# Designing a minibinder against Arabidopsis HCS1

Charged side chains are well solvated, so a binder that covers them must make up for the water it displaces. That was the problem at this site on chloroplastic biotin–protein ligase 1 (HCS1) of Arabidopsis thaliana, a mostly helical surface where acidic and basic residues lay among nonpolar ones.

Target sequence: AMESDASCSLVLCGKSSVETEVAKGLKNKNSLKLPDNTKVSLILESEAKNLVKDDDNSFNLSLFMNSIITHRFGRFLIWSPRLSSTHDVVSHNFSELPVGSVCVTDIQFKGRGRTKNVWESPKGCLMYSFTLEMEDGRVVPLIQYVVSLAVTEAVKDVCDKKGLPYIDVKIKWPNDLYVNGLKVGGILCTSTYRSKKFNVSVGVGLNVDNGQPTTCLNAVLKGMAPESNLLKREEILGAFFHKFEKFFDLFMDQGFKSLEELYYRTWLHSEQRVIVEDKVEDQVVQNVVTIQGLTSSGYLLAVGDDNQMYELHPDGNSFDFFKGLVRRKI

Starting minibinder: SPDQIRELADQLRELVDEFQRAVENGDMDRVRELFLEISSLASRILDLARELMREAWEKGDPELEKAARELLRIASELIDLASDFLRAIRQGDLDRAQEILQDMRELADRLEELVQES

This is the structural model for those sequences.
Amino acid sequence: AMESDASCSLVLCGKSSVETEVAKGLKNKNSLKLPDNTKVSLILESEAKNLVKDDDNSFNLSLFMNSIITHRFGRFLIWSPRLSSTHDVVSHNFSELPVGSVCVTDIQFKGRGRTKNVWESPKGCLMYSFTLEMEDGRVVPLIQYVVSLAVTEAVKDVCDKKGLPYIDVKIKWPNDLYVNGLKVGGILCTSTYRSKKFNVSVGVGLNVDNGQPTTCLNAVLKGMAPESNLLKREEILGAFFHKFEKFFDLFMDQGFKSLEELYYRTWLHSEQRVIVEDKVEDQVVQNVVTIQGLTSSGYLLAVGDDNQMYELHPDGNSFDFFKGLVRRKI
Amino acid sequence: SPDQIRELADQLRELVDEFQRAVENGDMDRVRELFLEISSLASRILDLARELMREAWEKGDPELEKAARELLRIASELIDLASDFLRAIRQGDLDRAQEILQDMRELADRLEELVQES
């Protein structure tokens, strides 16, 4: 049976009068849609004060917007206390939203019609998605690395500015973030080609204050400095857009090479030796390789003990870097 | 260490001088090469600053923490200035580009001040 009574409220918030007028236009036309026939109610931030004030641990729209100093990214925000997917909001409405718009939610879950178990992420996770445009499809895959660098640098920057010991967030290729061997976040980039441009939607999840299912940044911070102030999702997101916009400008103008050294300093895999395992018919073939970095196309570059170059792709391989094993998928 | 900070300050001054010459000569290929060098320098300053911050916290040394925090600010400002400089050059705003280069020289001065403090 179809579930036709699903509904969703989206709160719209703009940094300046320009973005506020966009929000009013969207509300007046009821222009945003979600998949699965979800009914959408658009609410201006000025109309939503009771909803925001009822939960002290809700994402603080004013705190975030006051922190924004960017010219493009993060200036238009969409928020809901609960969503199935922040990524769906920005990707399905890409053409209706200003480029650089961000969707944030306090709790992200899968729809009830697709699973018997309803999963709710704990509050305290920073769950957001935003949009960008690119023209050169050859470098679109590299954007996930720019995003991951911006997340790691934003966390460190907030710690630095608050006088806290920094948290050494590391990047596990291709799109995972780790602290002390435990995953604290992940990045999802999708793109479509339309009107001679790539419409890129980026989703990010980061365990700031949730505690489970693994660890979170504030748990690590408490272990390092028990009396310290804790990190807030709004501070990290503001710092993210500041770092991302600067890195994105450098990336688009000078290429990933301009960020490469900083990226490899946060990367788990520099000089890692792994065994690449292929199944060819019924035979297992193993080669020992040393990870060197990324190709210009964003794939994993390695050199074998035979001095041959290997290019490893995320879609064609199963990766277990903690066991030092990469398996080719057939 | 004080020697590492002094070396970074010297390198920053040299890079700014090269930036200025490249802009004056209209050598945009050289400008692009210099951005790679400034990015590398900023990364090294950040690493050093964060190592010193960790040490300051471990030892409970507030003077080391103050110095490490200033070094972090310098590194962050350098990255921001590099991005702003690129934007100014792309827009043809040479007065703004020159102002940014002067701001970068001031960052080198601030690095040397860290070496000379107690």

Nothing was measured in a lab: structures and mutation effects alike were computed predictions. Each step mutated the parent sequence, meaning the best design so far. Residues cited with numbers up to 118 belong to the binder, and higher ones to the target.

## Step 1: p.Glu51Gln/p.Ser83Phe

Glu51, on binder helix 2, had no stable target contact, while Ser83 on helix 3 rested against target Lys246. Replacing them with glutamine and phenylalanine was expected to reduce affinity, and the parent sequence was kept. The mutant could not be placed reliably, leaving no contacts to explain the loss.

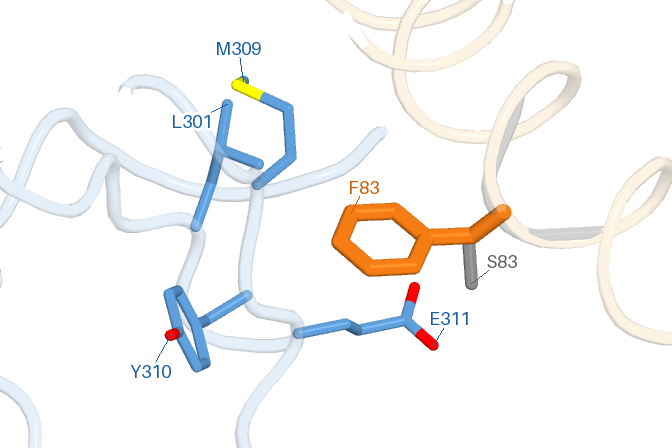
The p.Ser83Phe site near target Leu301, Met309, Tyr310 and Glu311, with the old binder overlaid on the new pose (old side chain gray, new orange, target residues blue). Here and below, any dashes link polar atoms that lie close in one sampled model; only those that persist from model to model count as bonds in the text.

## Step 2: p.Ser43Tyr/p.Leu72Met

Ser43 on helix 2 touched target Leu262 and hydrogen-bonded to Arg265, and Leu72 on helix 3 lay against Asp160. With tyrosine and methionine there, predicted affinity increased greatly, and this became the parent sequence.

Tyr43 still touched Leu262 without the Arg265 bond, and Met72 still met Asp160. Elsewhere, binder Phe35 reached Leu250 and Glu51 bonded to Tyr166, while some packing on Lys246 and Arg265 disappeared. The new side chains may have seated the helices better, but neither could be credited alone.

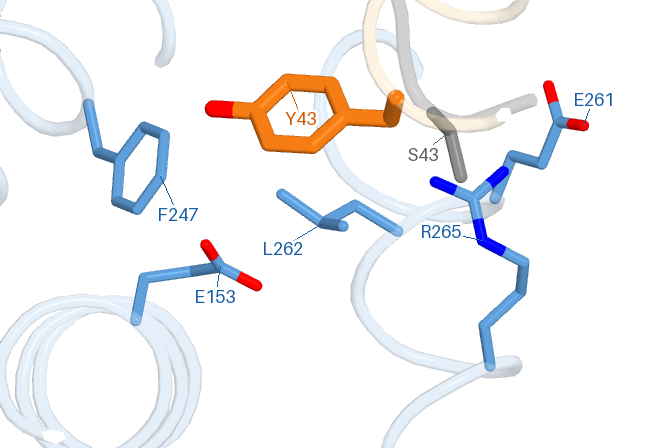
The p.Ser43Tyr mutation among target Glu153, Phe247, Glu261, Leu262 and Arg265.

## Step 3: p.Ala67Glu/p.Ser76Tyr

Neither Ala67 nor Ser76, both on helix 3, had a steady partner on the target. Glutamate and tyrosine left predicted affinity about the same and were not adopted. Glu67 stayed unengaged, whereas Tyr76 packed against and hydrogen-bonded to target Asp157 and Asp160. Those bonds may only have repaid the cost of stripping water from the carboxylates.

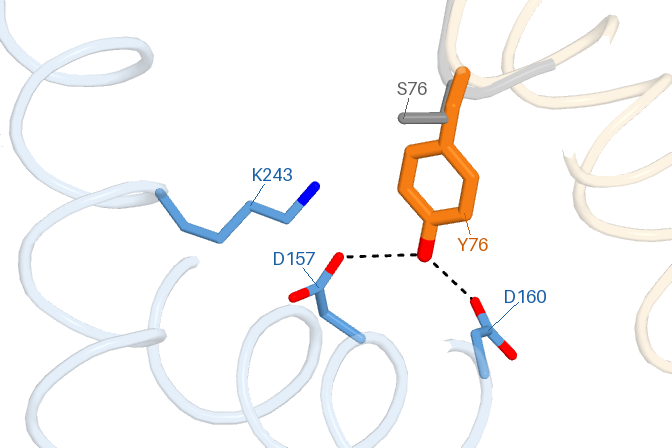
The p.Ser76Tyr mutation beside target Asp157, Asp160 and Lys243.

## Step 4: p.Glu51Gln/p.Ser76Tyr

Here tyrosine replaced the unengaged Ser76 while glutamine replaced Glu51, which had touched and hydrogen-bonded to target Tyr166. No appreciable change in affinity was predicted, so the parent sequence stood. Tyr76 again bonded to Asp157 and Asp160, but Gln51 only grazed Tyr166, and binder Asp47 lost its salt bridge to Arg265. Gains and losses may have cancelled.

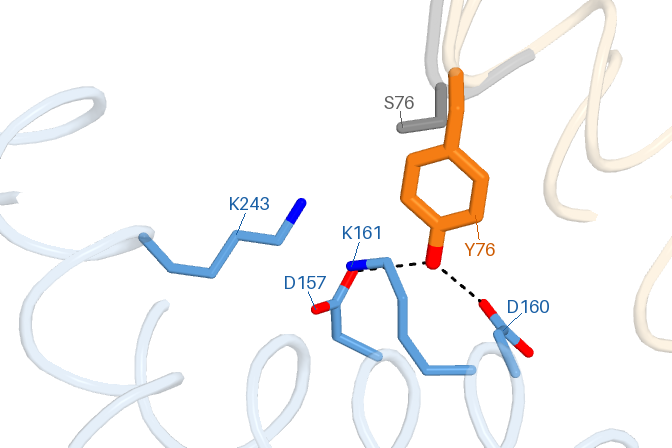
The p.Ser76Tyr mutation with target Asp157, Asp160, Lys161 and Lys243.

## Step 5: p.Ser39Phe/p.Ser40Tyr

On helix 2, Ser39 lacked a lasting contact and Ser40 hydrogen-bonded to target Glu261. Making both aromatic was expected to leave affinity much as it was, and the pair was set aside. Phe39 settled against target Phe247, Leu250 and Leu262, and Tyr40 bonded to the Ser258 backbone. Binder Arg90 lost its salt bridge to Asp253, possibly offsetting the added nonpolar burial.

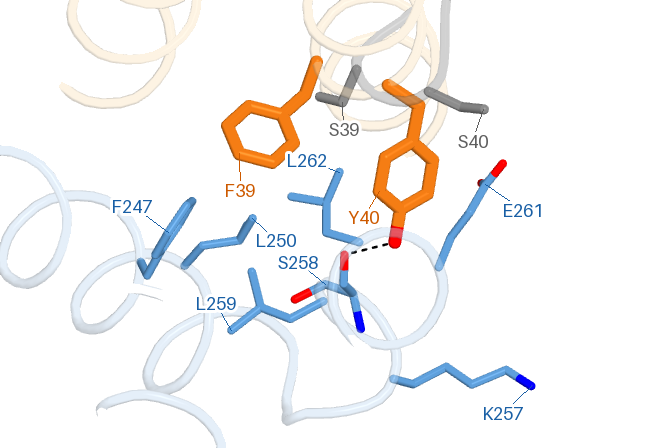
The p.Ser39Phe/p.Ser40Tyr pair with target Phe247, Leu250, Ser258, Glu261 and Leu262.

## Step 6: p.Ser39Phe/p.Ser40Tyr/p.Ser76Tyr

Three serines became aromatic together, of which only Ser40 had held a target partner, Glu261. Predicted affinity stayed level, leaving the parent sequence in place. The rings largely repeated their earlier contacts, but binder Glu51 lost Tyr166 and Arg54 lost Pro165. Contact with the target's helices seemed to come at the expense of its loop.

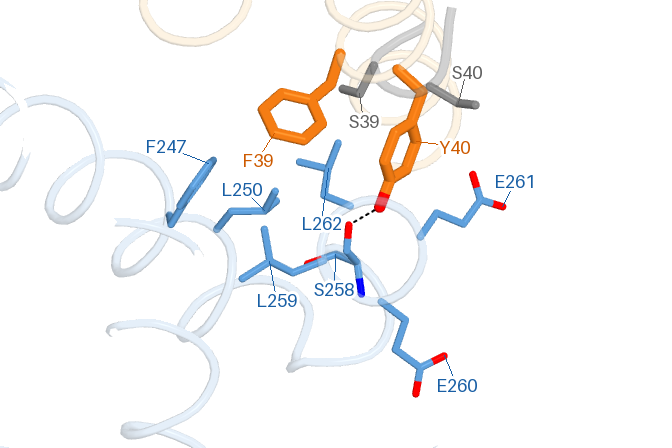
The p.Ser39Phe/p.Ser40Tyr pair near target Phe247, Leu250 and Ser258 through Leu262.

## Step 7: p.Ser40Tyr/p.Ser76Tyr/p.Ser83Tyr

Tyrosines replaced Ser40, bonded to target Glu261, and Ser76 and Ser83, neither steadily engaged in this parent sequence. The combination was expected to enhance affinity and was carried forward.

Tyr40 lay against Glu261, Tyr76 bonded to Asp157 and Asp160, and Tyr83 met Lys246. Binder Arg32 also gained a salt bridge to Asp253, and Tyr43 a hydrogen bond to Lys243. A ring against lysine's long aliphatic chain plausibly helped, but this design differed from step 6 at both 39 and 83, so the cause was not isolated.

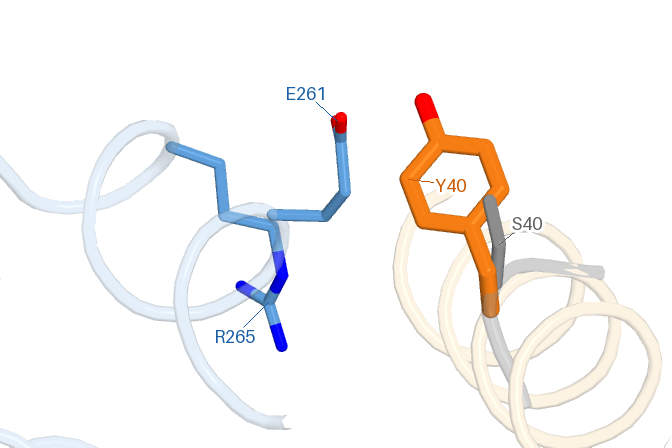
The p.Ser40Tyr mutation beside target Glu261 and Arg265.

## Step 8: p.Glu51Val/p.Arg54Tyr/p.Met72His/p.Arg90Tyr

On helix 2, Glu51 and Arg54 had hydrogen-bonded to target Tyr166, with Arg54 also touching Pro165. On helix 3, Met72 had touched Asp160 and Arg90 had paired with Asp253. Predicted affinity decreased when all four were mutated, and none of the changes was kept.

The binder shifted. His72 bonded to Asp157 and touched Lys156, Asp160 and Tyr166, but Val51 and Tyr54 held nothing steadily, and Tyr90 only brushed Asp253 and Gln254. Losing long, charged side chains at both ends of the site probably outweighed the histidine's contacts.

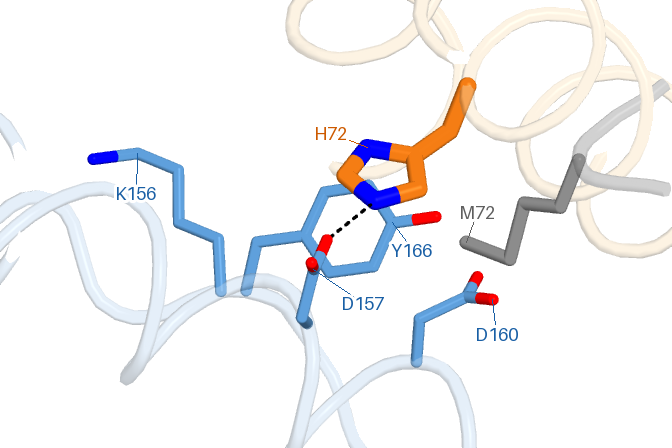
The p.Met72His mutation among target Lys156, Asp157, Asp160 and Tyr166.

## Step 9: p.Tyr40Arg/p.Met53Tyr/p.Trp57Met

These mutations all fell on helix 2. Tyr40 had touched target Glu261 and Met53 had touched Gly163, while Trp57 bonded to the Gly163 backbone and covered Leu164, Pro165 and Ala225. A large decrease in affinity was predicted, and the parent sequence was retained. No trustworthy pose emerged. Removing the broad indole or crowding the loop with Tyr53 might have been responsible, though Arg40 could not be excluded.

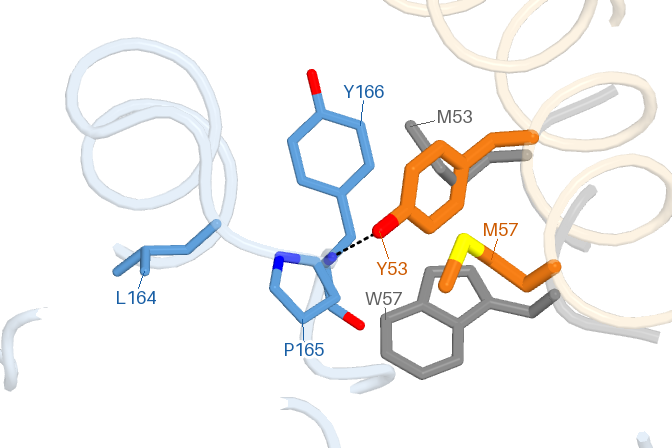
The p.Met53Tyr/p.Trp57Met pair near target Leu164, Pro165 and Tyr166, with the old binder overlaid on the new pose.

## Step 10: p.Ser39Phe/p.Arg44Leu/p.Glu65Tyr/p.Ala67Glu/p.Tyr83Phe

Ser39 and Arg44 on helix 2 had no consistent contacts, nor had Ala67 on helix 3, where Glu65 skimmed target Gly163 and Tyr83 rested on Lys246. Together, the five mutations were expected to enhance affinity slightly, giving a new parent sequence.

Phe39 met Phe247, Leu250 and Leu262, Tyr65 lay against Gly163, and Phe83 kept the Lys246 contact without a hydroxyl. Leu44 and Glu67 found no partners, while binder Tyr40 gained a bond to the Leu262 backbone. Extra burial was a plausible cause, although Phe39 had brought no net gain in steps 5 and 6.

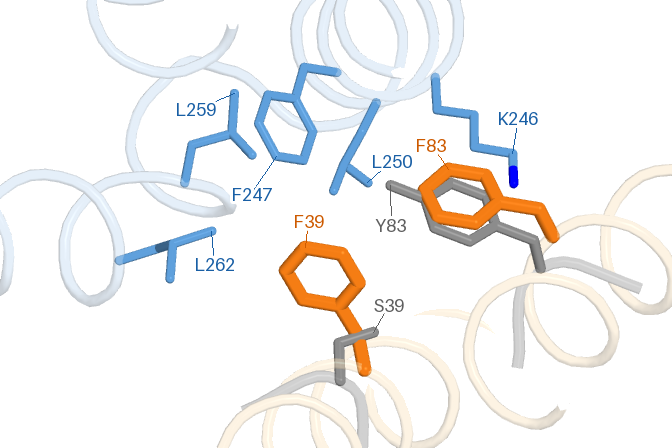
The p.Ser39Phe/p.Tyr83Phe pair with target Lys246, Phe247, Leu250, Leu259 and Leu262.

## Step 11: p.Arg32Tyr/p.Phe39Trp/p.Tyr76Arg

Arg32 on helix 2 had paired with target Asp253 and touched Gln254, Phe39 had occupied the nonpolar patch, and Tyr76 had bonded to Asp157 and Asp160. Mutating them lowered predicted affinity, so the set was dropped.

Tyr32 kept only Gln254. Trp39 extended to Leu259, but neighboring Tyr40 lost its bonds to the target backbone. Arg76 formed a salt bridge with Asp157 while approaching the positive Lys161. The lost Asp253 pairing, crowding and charge repulsion could each have contributed.

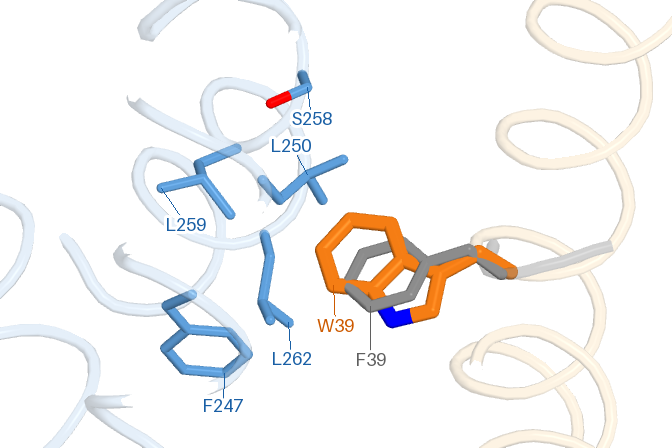
The p.Phe39Trp mutation among target Phe247, Leu250, Ser258, Leu259 and Leu262.

## Step 12: p.Leu44Gln/p.Glu51Gln

Glutamines replaced the unengaged Leu44 and also Glu51, which had touched and bonded to target Tyr166. The predicted effect on affinity was negligible, and the parent sequence remained. Gln44 made no stable contact and Gln51 preserved the hydrogen bond, suggesting that this bond did not require a negative charge.

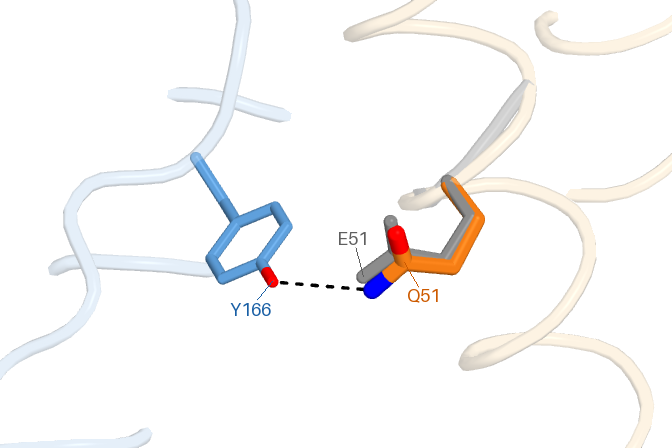
The p.Glu51Gln mutation beside target Tyr166.

## Step 13: p.Arg50Lys

Arg50 on helix 2 had formed salt bridges with target Glu153, Asp157 and Asp160, while lying against Tyr166 and the like-charged Lys156. With lysine in its place, predicted affinity decreased sharply, and the mutation was rejected.

The binder no longer had a dependable pose. Because charge was conserved, the likely cause was geometry: arginine's flat guanidinium can share hydrogen bonds among several carboxylates and lie against a ring, which lysine's compact ammonium does less well.

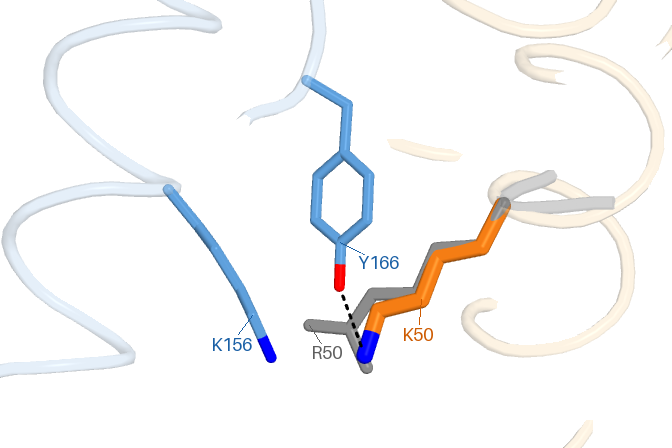
The p.Arg50Lys site near target Lys156 and Tyr166, with the old binder overlaid on the new pose.

## Step 14: p.Leu44Arg/p.Tyr65Met/p.Leu86Met

Of the residues replaced, only Tyr65 had touched the target, at Gly163; Leu44 on helix 2 and Leu86 on helix 3 had no steady partners. Affinity was predicted to be essentially unchanged, and the mutations were not retained. None of the new side chains engaged the target, and binder Arg69 lost Gly163 as Ile79 gained Lys246. The Tyr65 contact therefore appeared dispensable.

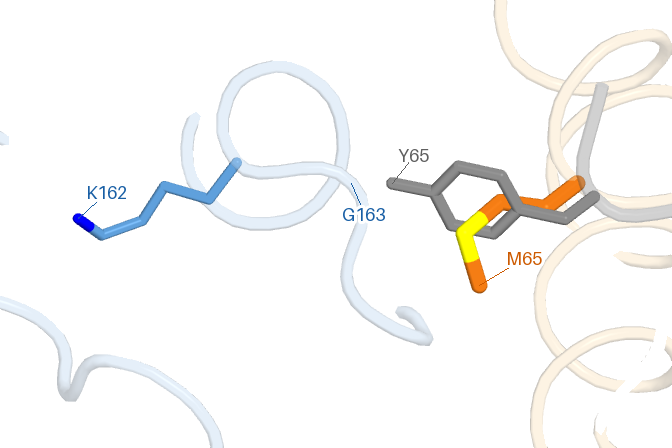
The p.Tyr65Met mutation near target Lys162 and Gly163.

## The resulting design

The best design came from step 10, with predicted affinity far above the start and a confidently modelled interface. It carried p.Ser39Phe/p.Ser40Tyr/p.Ser43Tyr/p.Arg44Leu/p.Glu65Tyr/p.Ala67Glu/p.Leu72Met/p.Ser76Tyr/p.Ser83Phe.

Final sequence: SPDQIRELADQLRELVDEFQRAVENGDMDRVRELFLEIFYLAYLILDLARELMREAWEKGDPELYKEARELMRIAYELIDLAFDFLRAIRQGDLDRAQEILQDMRELADRLEELVQES

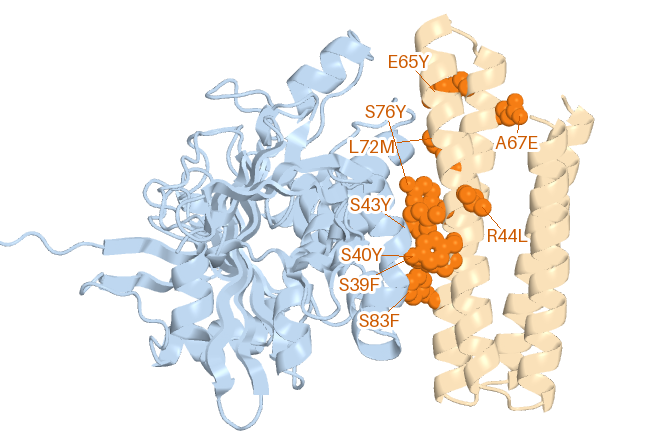
The whole final complex, with the target pale blue, the binder pale orange and side chains that differ from the start as orange spheres.

## What the target wanted from a binder

The predictions most clearly favored arginine at binder position 50, facing target Glu153, Asp157 and Asp160. The largest gain came jointly from Tyr43 against Leu262 and Met72 against Asp160. Further aromatics were favored only in certain combinations: Phe39 on the nonpolar patch, Tyr40 by Glu261, Tyr76 bonding to the aspartates, and tyrosine or phenylalanine at 83 against Lys246.

The favored designs also kept Trp57, Met53, Arg54 and a hydrogen-bonding residue at 51 along the target's Gly163–Tyr166 loop, with Arg32 and Arg90 near Asp253. Positions 44, 65, 67 and 86 appeared permissive.

The predictions argued against lysine at 50 and, on evidence from grouped mutations only, against disturbing the loop contacts, trading the flanking arginines for tyrosines, or combining tryptophan at 39 with arginine at 76. They also gave reason not to judge by new contacts alone, since several designs gained them with no increase in predicted affinity.